# Editing a nanobody against a DUF4440 domain-containing protein from Lysobacter

Target sequence, possibly a single domain of the protein: MDTVALQAHLLELEQRLLQPATRASVAALDGLVADDFVEIASSGRAFGKDEVLTRLPREAGLFQYRIEDFSLRLLGAGLALATYRATIVDADAARPARHSLRSSLWRHEDAGWRMVFHQGTPIAADRD

Starting nanobody, numbered sequentially along the chain rather than by an antibody scheme: QVQLVESGGGSVQAGGSLRLSCAASGSTLSTKVYGWFRQAPGKEREGVAALYPIGGLTYYANSVKGRFTVSLDNAKNTVYLQMNSLKPEDTALYYCAAALRYVKSSTDPSQYDYWGQGTQVTVSA

Folding the sequences together gives this model.
Amino acid sequence: MDTVALQAHLLELEQRLLQPATRASVAALDGLVADDFVEIASSGRAFGKDEVLTRLPREAGLFQYRIEDFSLRLLGAGLALATYRATIVDADAARPARHSLRSSLWRHEDAGWRMVFHQGTPIAADRD
Amino acid sequence: QVQLVESGGGSVQAGGSLRLSCAASGSTLSTKVYGWFRQAPGKEREGVAALYPIGGLTYYANSVKGRFTVSLDNAKNTVYLQMNSLKPEDTALYYCAAALRYVKSSTDPSQYDYWGQGTQVTVSA
Repeated sequence: MDTVALQAHLLELEQRLLQPATRASVAALDGLVADDFVEIASSGRAFGKDEVLTRLPREAGLFQYRIEDFSLRLLGAGLALATYRATIVDADAARPARHSLRSSLWRHEDAGWRMVFHQGTPIAADRD
Repeated sequence: QVQLVESGGGSVQAGGSLRLSCAASGSTLSTKVYGWFRQAPGKEREGVAALYPIGGLTYYANSVKGRFTVSLDNAKNTVYLQMNSLKPEDTALYYCAAALRYVKSSTDPSQYDYWGQGTQVTVSA
């Protein structure tokens, strides 16, 4: 099965969620996150869409995010699992980058694709 | 508004190589996908390759995978199709296409909004 077109679309949506302007906008976040969304933070705390919409706009910061090794698996009609490596860099590039492996579950809804689940696992710096 | 102009077509013997170019102009920053299509006499237009500028993802039809390579030069807004190990069945009119929205299928010509005029590729036995 060729899923290249969907992979390109969901990669763009993942990148859009990482943009400071998107993260500062309740309306933009509401359009990309499902009502039943759950994230499990690296601290072990789980939270849902309500917290995303209230907390992220206050925390829109000066971080740059880079997505690498983005891979997509179709799990069923309108359901896709994305996995990738993320690198988080402070705007002041002097601090060490933080790395993680990430997974997201995306569901196709009437208005488009929305993220249903997200979890990241911190990892050591890249081998290169 | 995107304008596409293909070049690089011609005649070559089987086993040879050609590089097609597709110069894009206009609202090129809005382009979500570039596609290469071909149409042989008496056949339907078929998708050959596609390139998604964001992420650099590429798609290839099974009949050309391993022989054709699509690439994008962002500085020149030019998409290339490098065609190696050409076969007589590759003979066709080759088209460049673009869409300003994400498509559900890389090979569905109905999902591409802008088209070039085509450039002929002829591969002799």

All structures and outcomes here are computed, not measured, with each effect drawn from a comparison of predicted interfaces.

## T58I and Y59R

How would binding shift if the nanobody took on T58I and Y59R? It would likely weaken greatly.

In the starting design, Y59 of CDR2 rests against the target's D2 and V4, while neighboring T58 only grazes V4. The variant cannot be placed reliably on the target. Arginine might seem a good partner for D2, but it gives up the broad ring that covers V4. That is a plausible cost, though T58I could also be responsible. The starting design remains the current lead.

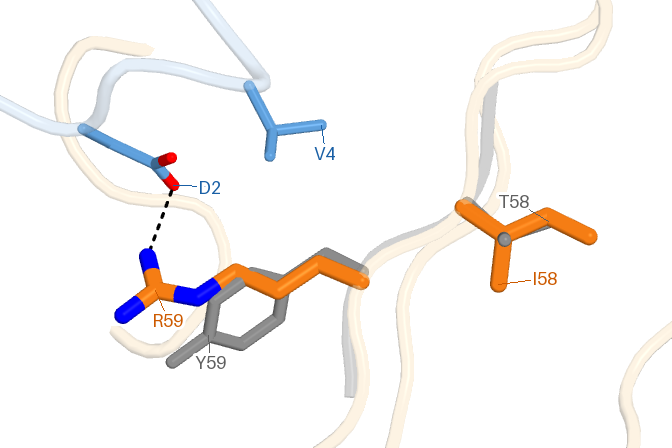
Y59R and T58I beside the target's D2 and V4, with old side chains in gray, new ones in orange and target residues in blue. In every panel, a dashed line is a polar contact in that particular model; the text counts only contacts that most of the models share.

## I54V and Y102V

How does a variant with I54V and Y102V fare against the current lead? It is predicted to fare about equally.

In CDR2, I54 lies against the target's E12, and the smaller valine meets both L11 and E12. In CDR3, valine keeps the contact that Y102 makes with the target's H9. The binder's K32 also ends up near the target's R16, bringing positive charges together. Gains and losses may cancel, or both edits may be nearly neutral. The pair is not adopted.

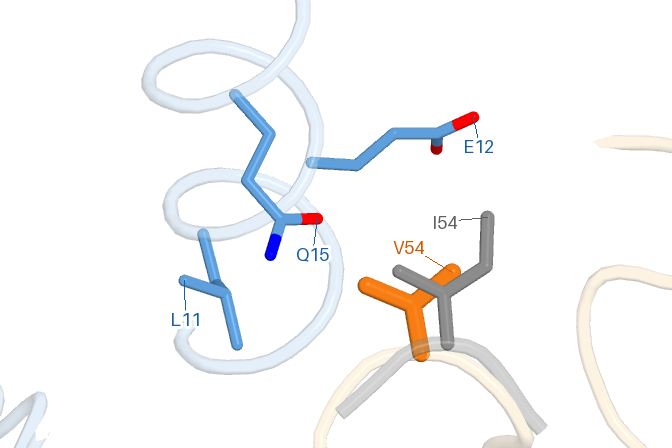
I54V with the target's L11, E12 and Q15.

## Y52R and Y102L

Do Y52R and Y102L reduce the binder's affinity? Yes, the predicted drop is large.

Y52 in CDR2 covers V4, A5 and A8 on the target's N-terminal helix, and Y102 contacts the target's H9. With both replaced, no dependable binding arrangement emerges. Small nonpolar side chains make a good bed for an aromatic ring and offer nothing to balance arginine's charge. This makes Y52R a reasonable suspect, but its effect cannot be separated from that of Y102L. Both are dropped.

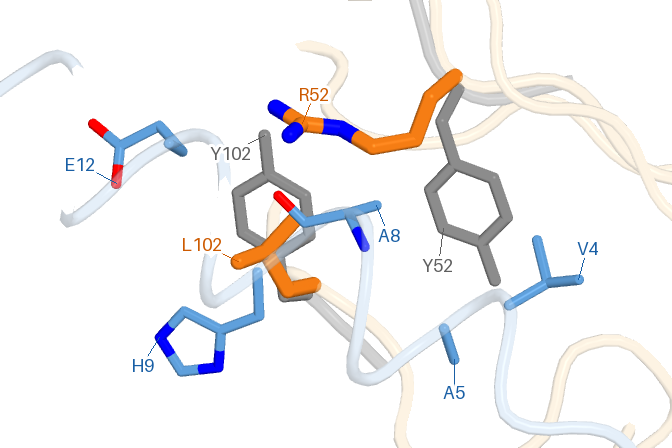
Y52R and Y102L, laid onto the earlier design's pose, with the target's V4, A5, A8, H9 and E12.

## I54V and K104Y

If we introduce I54V and K104Y, does binding go down? No, it is predicted to go up.

V54 again reaches the target's L11 as well as E12, suggesting that a compact nonpolar side chain fits this stretch of helix. In CDR3, K104 only brushes the target's A5, and tyrosine lightly touches both D2 and A5. Neither edit appears alone, so the gain belongs to the pair. Both are carried forward in the current lead.

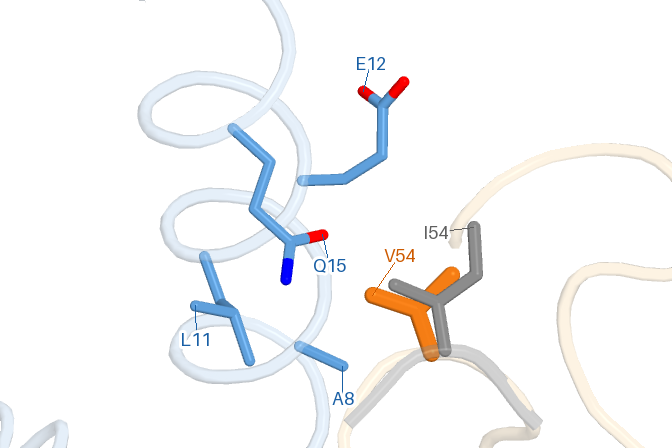
I54V with the target's A8, L11, E12 and Q15.

## Y102R and V103W

Does combining Y102R with V103W favor binding or disfavor it? The prediction strongly disfavors it.

In the current lead, Y102 spreads across the target's A8, H9 and E12, while V103 just skims A5. The variant has no convincing position on the target. Arginine could in principle pair with E12, but may cover the helix less well than a ring, and tryptophan may be too bulky for its place in CDR3. Either could explain the loss, and neither is kept.

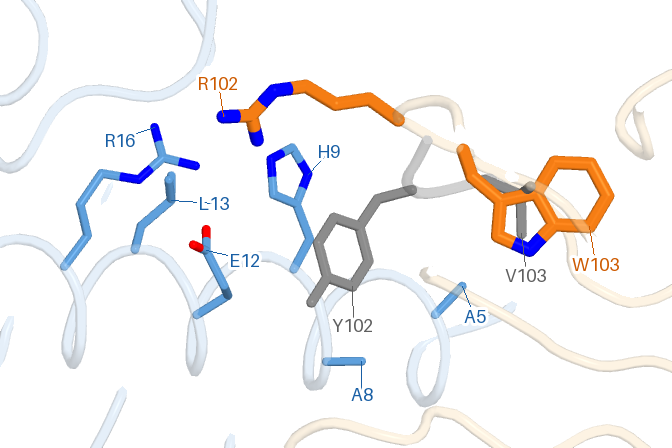
Y102R and V103W, laid onto the earlier design's pose, with the target's A5, A8, H9, E12 and R16.

## Y52W and G55I

What would happen to binding with Y52W and G55I? It would probably fall sharply.

Both edits enlarge CDR2 where it approaches the helix. Y52 already sits against the target's V4, A5 and A8, and G55 has a glancing contact with L11. After the edits, the model cannot settle on a complex. Tryptophan may crowd the helix, or isoleucine may deny the loop a turn that glycine makes easily. The current lead stays unchanged.

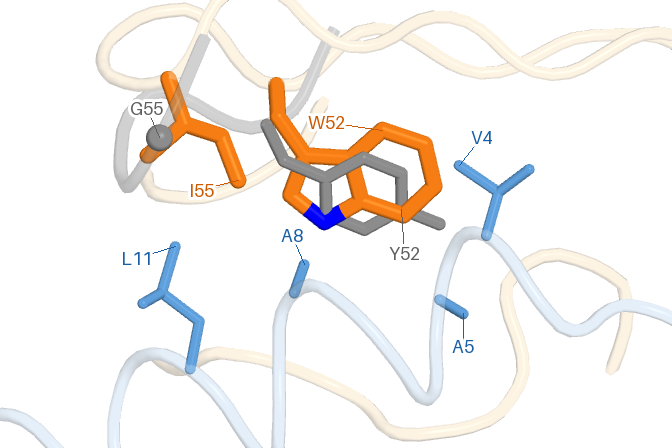
Y52W and G55I with the target's V4, A5, A8 and L11.

## Y102N

How does the Y102N variant compare with the current lead? It is expected to fare far worse.

This single edit removes the ring lying across the target's A8, H9 and E12, and it is enough to leave the binder's placement uncertain. Asparagine is short and polar, so it probably covers this surface poorly. Valine was tolerated here alongside I54V, which suggests that nonpolar character matters more than size alone. Y102 is retained.

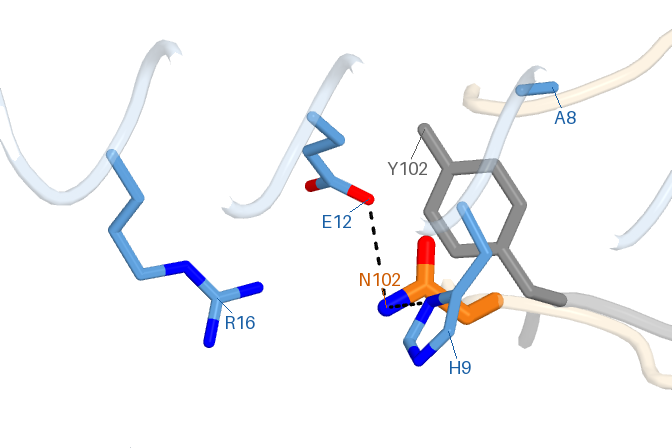
Y102N with the target's A8, H9, E12 and R16.

## L57F and S106D

Do L57F and S106D lower affinity for the target? Yes, they are predicted to lower it severely.

L57 in CDR2 nestles against the target's Q7 and A8. S106 in CDR3 hydrogen-bonds to the target's D2, with backbone atoms taking part as well. The variant yields no trustworthy complex. Aspartate would put a negative charge beside D2 and remove serine's hydrogen-bond-donating hydroxyl, while phenylalanine may be too large for its niche. The blame cannot be divided, and both edits are set aside.

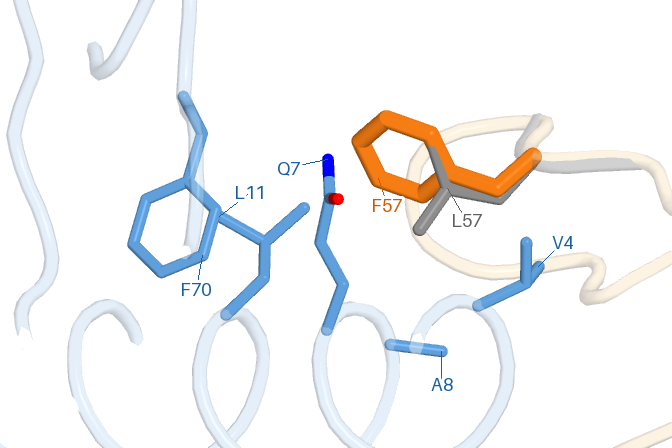
L57F, laid onto the earlier design's pose, with the target's V4, Q7, A8 and L11.

## Y104E

Does binding go down if we introduce Y104E? No, it is predicted to hold steady.

The binder's Y104 makes only light contact with the target's D2 and A5, and glutamate does the same. Tolerance of such different side chains suggests that this one sits at the rim of the interface, where even a negative charge near D2 costs little. It also argues against crediting the earlier gain to the tyrosine ring itself. The current lead keeps Y104.

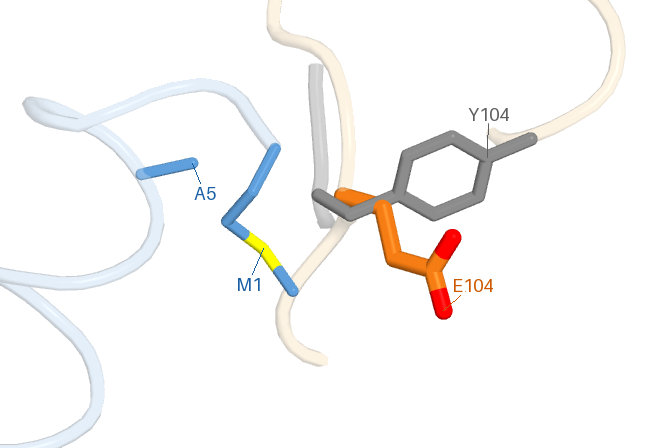
Y104E with the target's M1 and A5.

## Y102K

Does Y102K favor binding or disfavor it? It heavily disfavors it in the model.

Without the binder's tyrosine against the target's A8, H9 and E12, no well-defined complex is predicted. Lysine might be expected to form a salt bridge with E12, but an opposite charge nearby does not guarantee a fit. As with asparagine, the likely problem is a strongly polar group where nonpolar contact is needed. The edit is discarded.

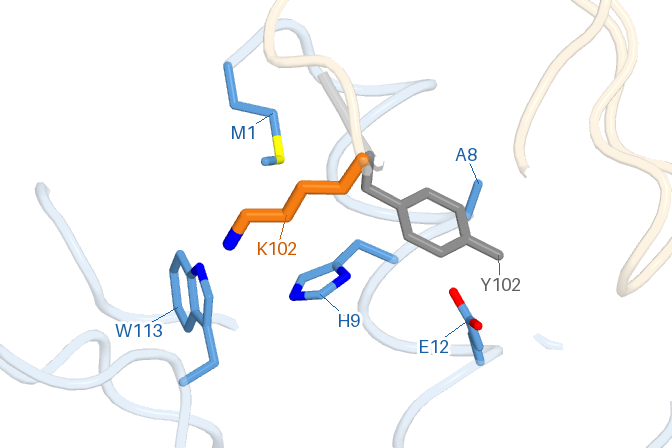
Y102K with the target's A8, H9 and E12.

## Y102L and S106H

How would binding respond to Y102L and S106H? It would likely become much weaker.

These edits alter both the CDR3 contact with the target's A8, H9 and E12 and the hydrogen bonding to its D2. The binder's position becomes unresolved. Histidine can form hydrogen bonds, but may be too big to stand in for serine. Leucine preserves nonpolar character, and since it has only appeared with a second edit, its own effect is unknown. The current lead stands.

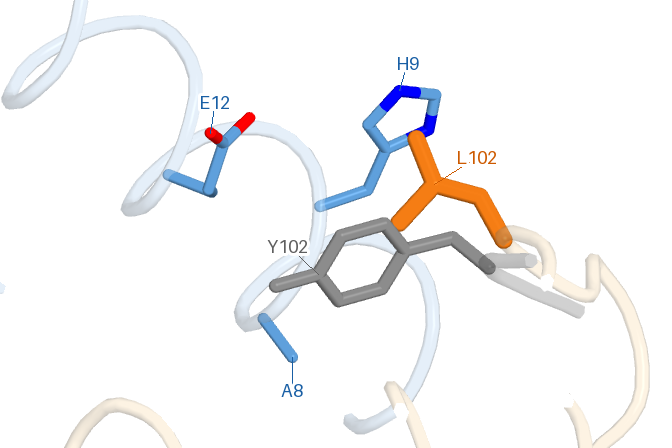
Y102L, laid onto the earlier design's pose, with the target's A8, H9 and E12.

## L57I

How does the L57I variant fare against the current lead? It is predicted to fare better.

Isoleucine meets the same target residues as leucine, Q7 and A8, so the contacts alone do not explain the gain. The two side chains are equal in size, but isoleucine branches closer to the backbone, which may give a snugger fit or steady CDR2. L57I joins I54V and K104Y in the current lead.

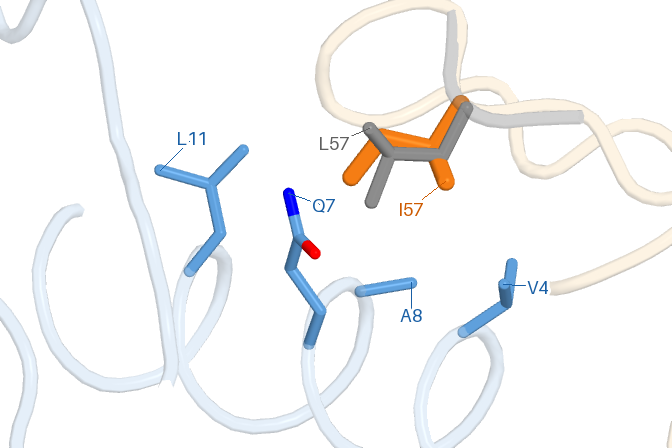
L57I with the target's V4, Q7, A8 and L11.

## S105Y and S106F

Do S105Y and S106F reduce affinity? Yes, the computed reduction is large.

In CDR3, S105 only skirts the target's D2, whereas S106 hydrogen-bonds to it. With aromatic rings at both positions, the binder finds no reliable seat. Phenylalanine has no hydroxyl to offer D2, and the added bulk may also displace the backbone. That makes position 106 the likelier source of trouble, though it is not isolated here. Both serines stay.

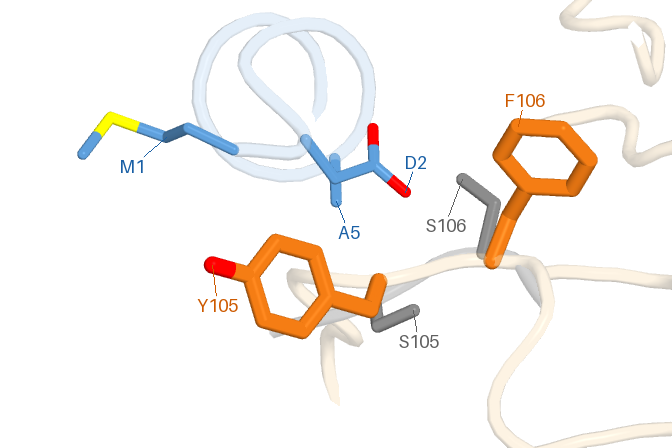
S105Y and S106F, laid onto the earlier design's pose, with the target's M1, D2 and A5.

## Y102K and S106L

If we introduce Y102K and S106L, does binding drop? Yes, it is expected to drop steeply.

In the current lead, Y102 hydrogen-bonds to the target's E12 in addition to lying across A8, H9 and E12, and S106 still holds the target's D2. The variant gives no credible bound structure. Y102K alone was already very damaging in an earlier lead, so this says little about S106L beyond its failure to compensate. Neither edit is adopted.

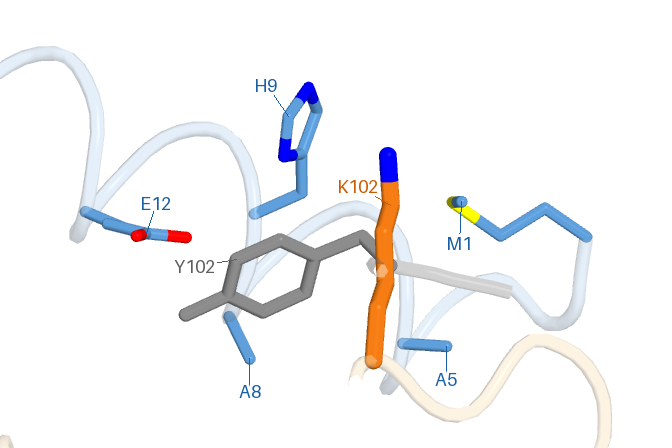
Y102K with the target's A5, A8, H9 and E12.

## L100Q

Is L100Q favorable or unfavorable for binding? It is predicted to be unfavorable.

Position 100 in CDR3 makes no lasting contact with the target as either leucine or glutamine. The visible change is elsewhere: the binder's V54 loses the contact it has with the target's A8 in the current lead. Leucine may help support the binding loops from within the nanobody, a job that polar glutamine would do less well. L100 is kept.

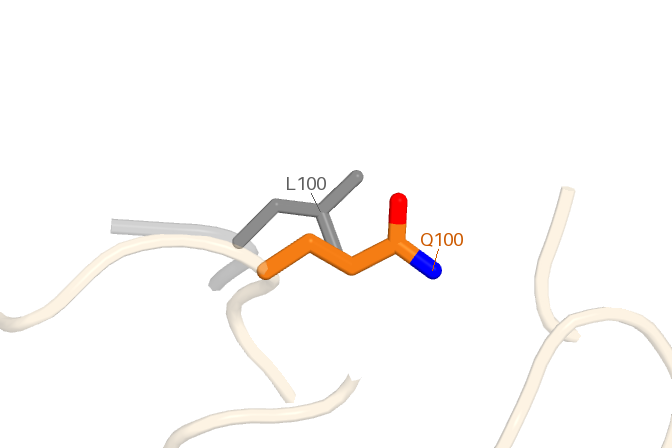
L100Q, with no target residue close enough to be drawn.

## V103P

How would binding shift if the binder took on V103P? It would probably strengthen.

Like valine, proline only grazes the target's A5, but the binder's adjacent Y104 now gains contact with the target's M1. Proline restricts the backbone and may hold CDR3 in a shape that suits the start of the target chain. The benefit therefore seems to come from loop geometry more than from direct contact. V103P is carried into the current lead.

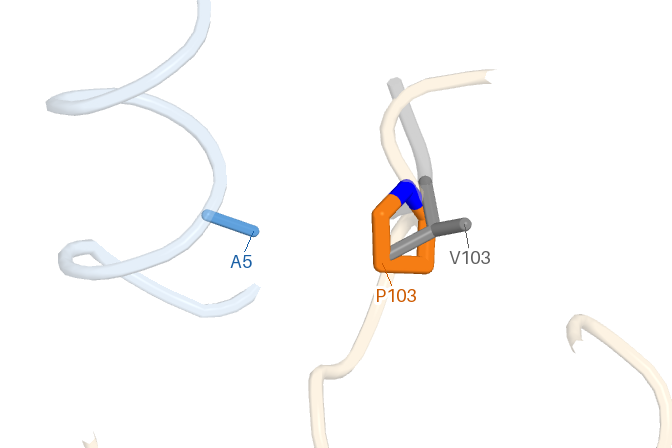
V103P with the target's A5.

## P103A and S105F

How does a variant with P103A and S105F compare with the current lead? It is predicted to fare worse.

Alanine keeps proline's faint contact with the target's A5. At binder position 105, a light touch on the target's D2 gives way to phenylalanine resting against M1. An added nonpolar contact evidently does not ensure a better design. Losing proline's constraint may outweigh it, or the ring may carry its own cost. Neither edit is retained.

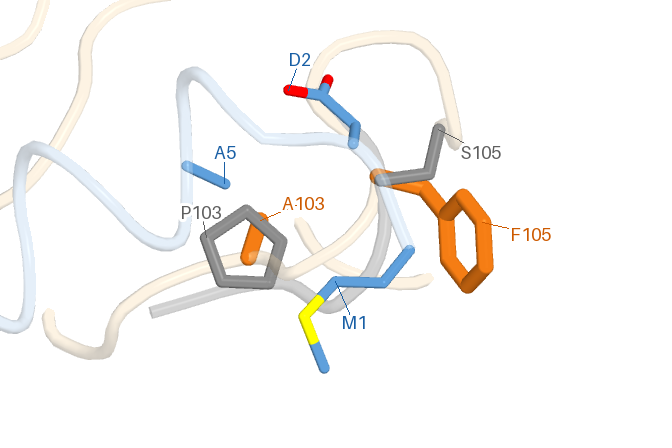
S105F and P103A with the target's M1, D2 and A5.

## What this target wants from a binder

The best design carries I54V, L57I, V103P and K104Y, and is predicted to bind far better than the start, with a confidently modelled interface.

Its sequence is: QVQLVESGGGSVQAGGSLRLSCAASGSTLSTKVYGWFRQAPGKEREGVAALYPVGGITYYANSVKGRFTVSLDNAKNTVYLQMNSLKPEDTALYYCAAALRYPYSSTDPSQYDYWGQGTQVTVSA

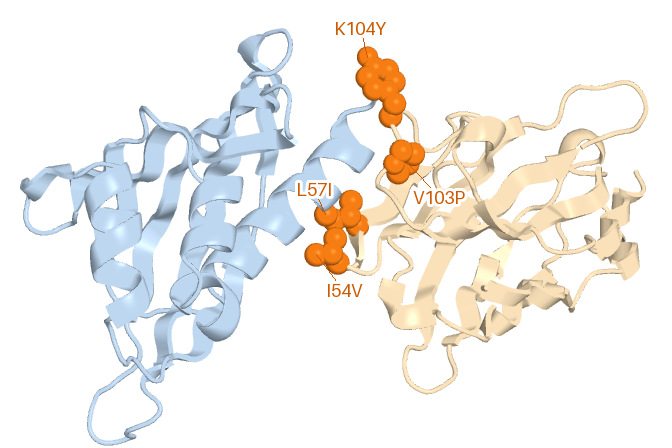
The whole final complex, with the target in pale blue, the binder in pale orange and side chains that differ from the start as orange spheres.

The predictions favor close, largely nonpolar coverage of the target's N-terminal helix. In CDR2, that means the rings of Y52 over the target's V4, A5 and A8 and of Y59 against V4, although neither was edited alone. Compact, branched side chains suit the neighboring positions, with V54 against the target's A8, L11 and E12, and I57 against Q7 and A8.

In CDR3, the predictions favor tyrosine at 102, which covers the target's A8, H9 and E12 and hydrogen-bonds to E12. Valine was tolerated there in one paired variant. From CDR1, K32 adds a salt bridge to the target's E12, despite lying near the like charge of R16.

At the start of the target chain, the binder's S106 hydrogen-bonds to D2, while Y104 contacts M1 and forms a backbone-to-backbone hydrogen bond with D2. The side chain at 104 appears more negotiable, since glutamate did about as well in an earlier lead. Proline at 103 and leucine at 100 are favored, probably for shaping and supporting the loop.

The clearest things to avoid are asparagine or lysine at binder position 102 and glutamine at 100. Every variant that replaced Y52, Y59 or S106, or put a bulkier residue at 55, 57 or 103, was also predicted to be much worse, but each carried a second edit, so those warnings are less certain.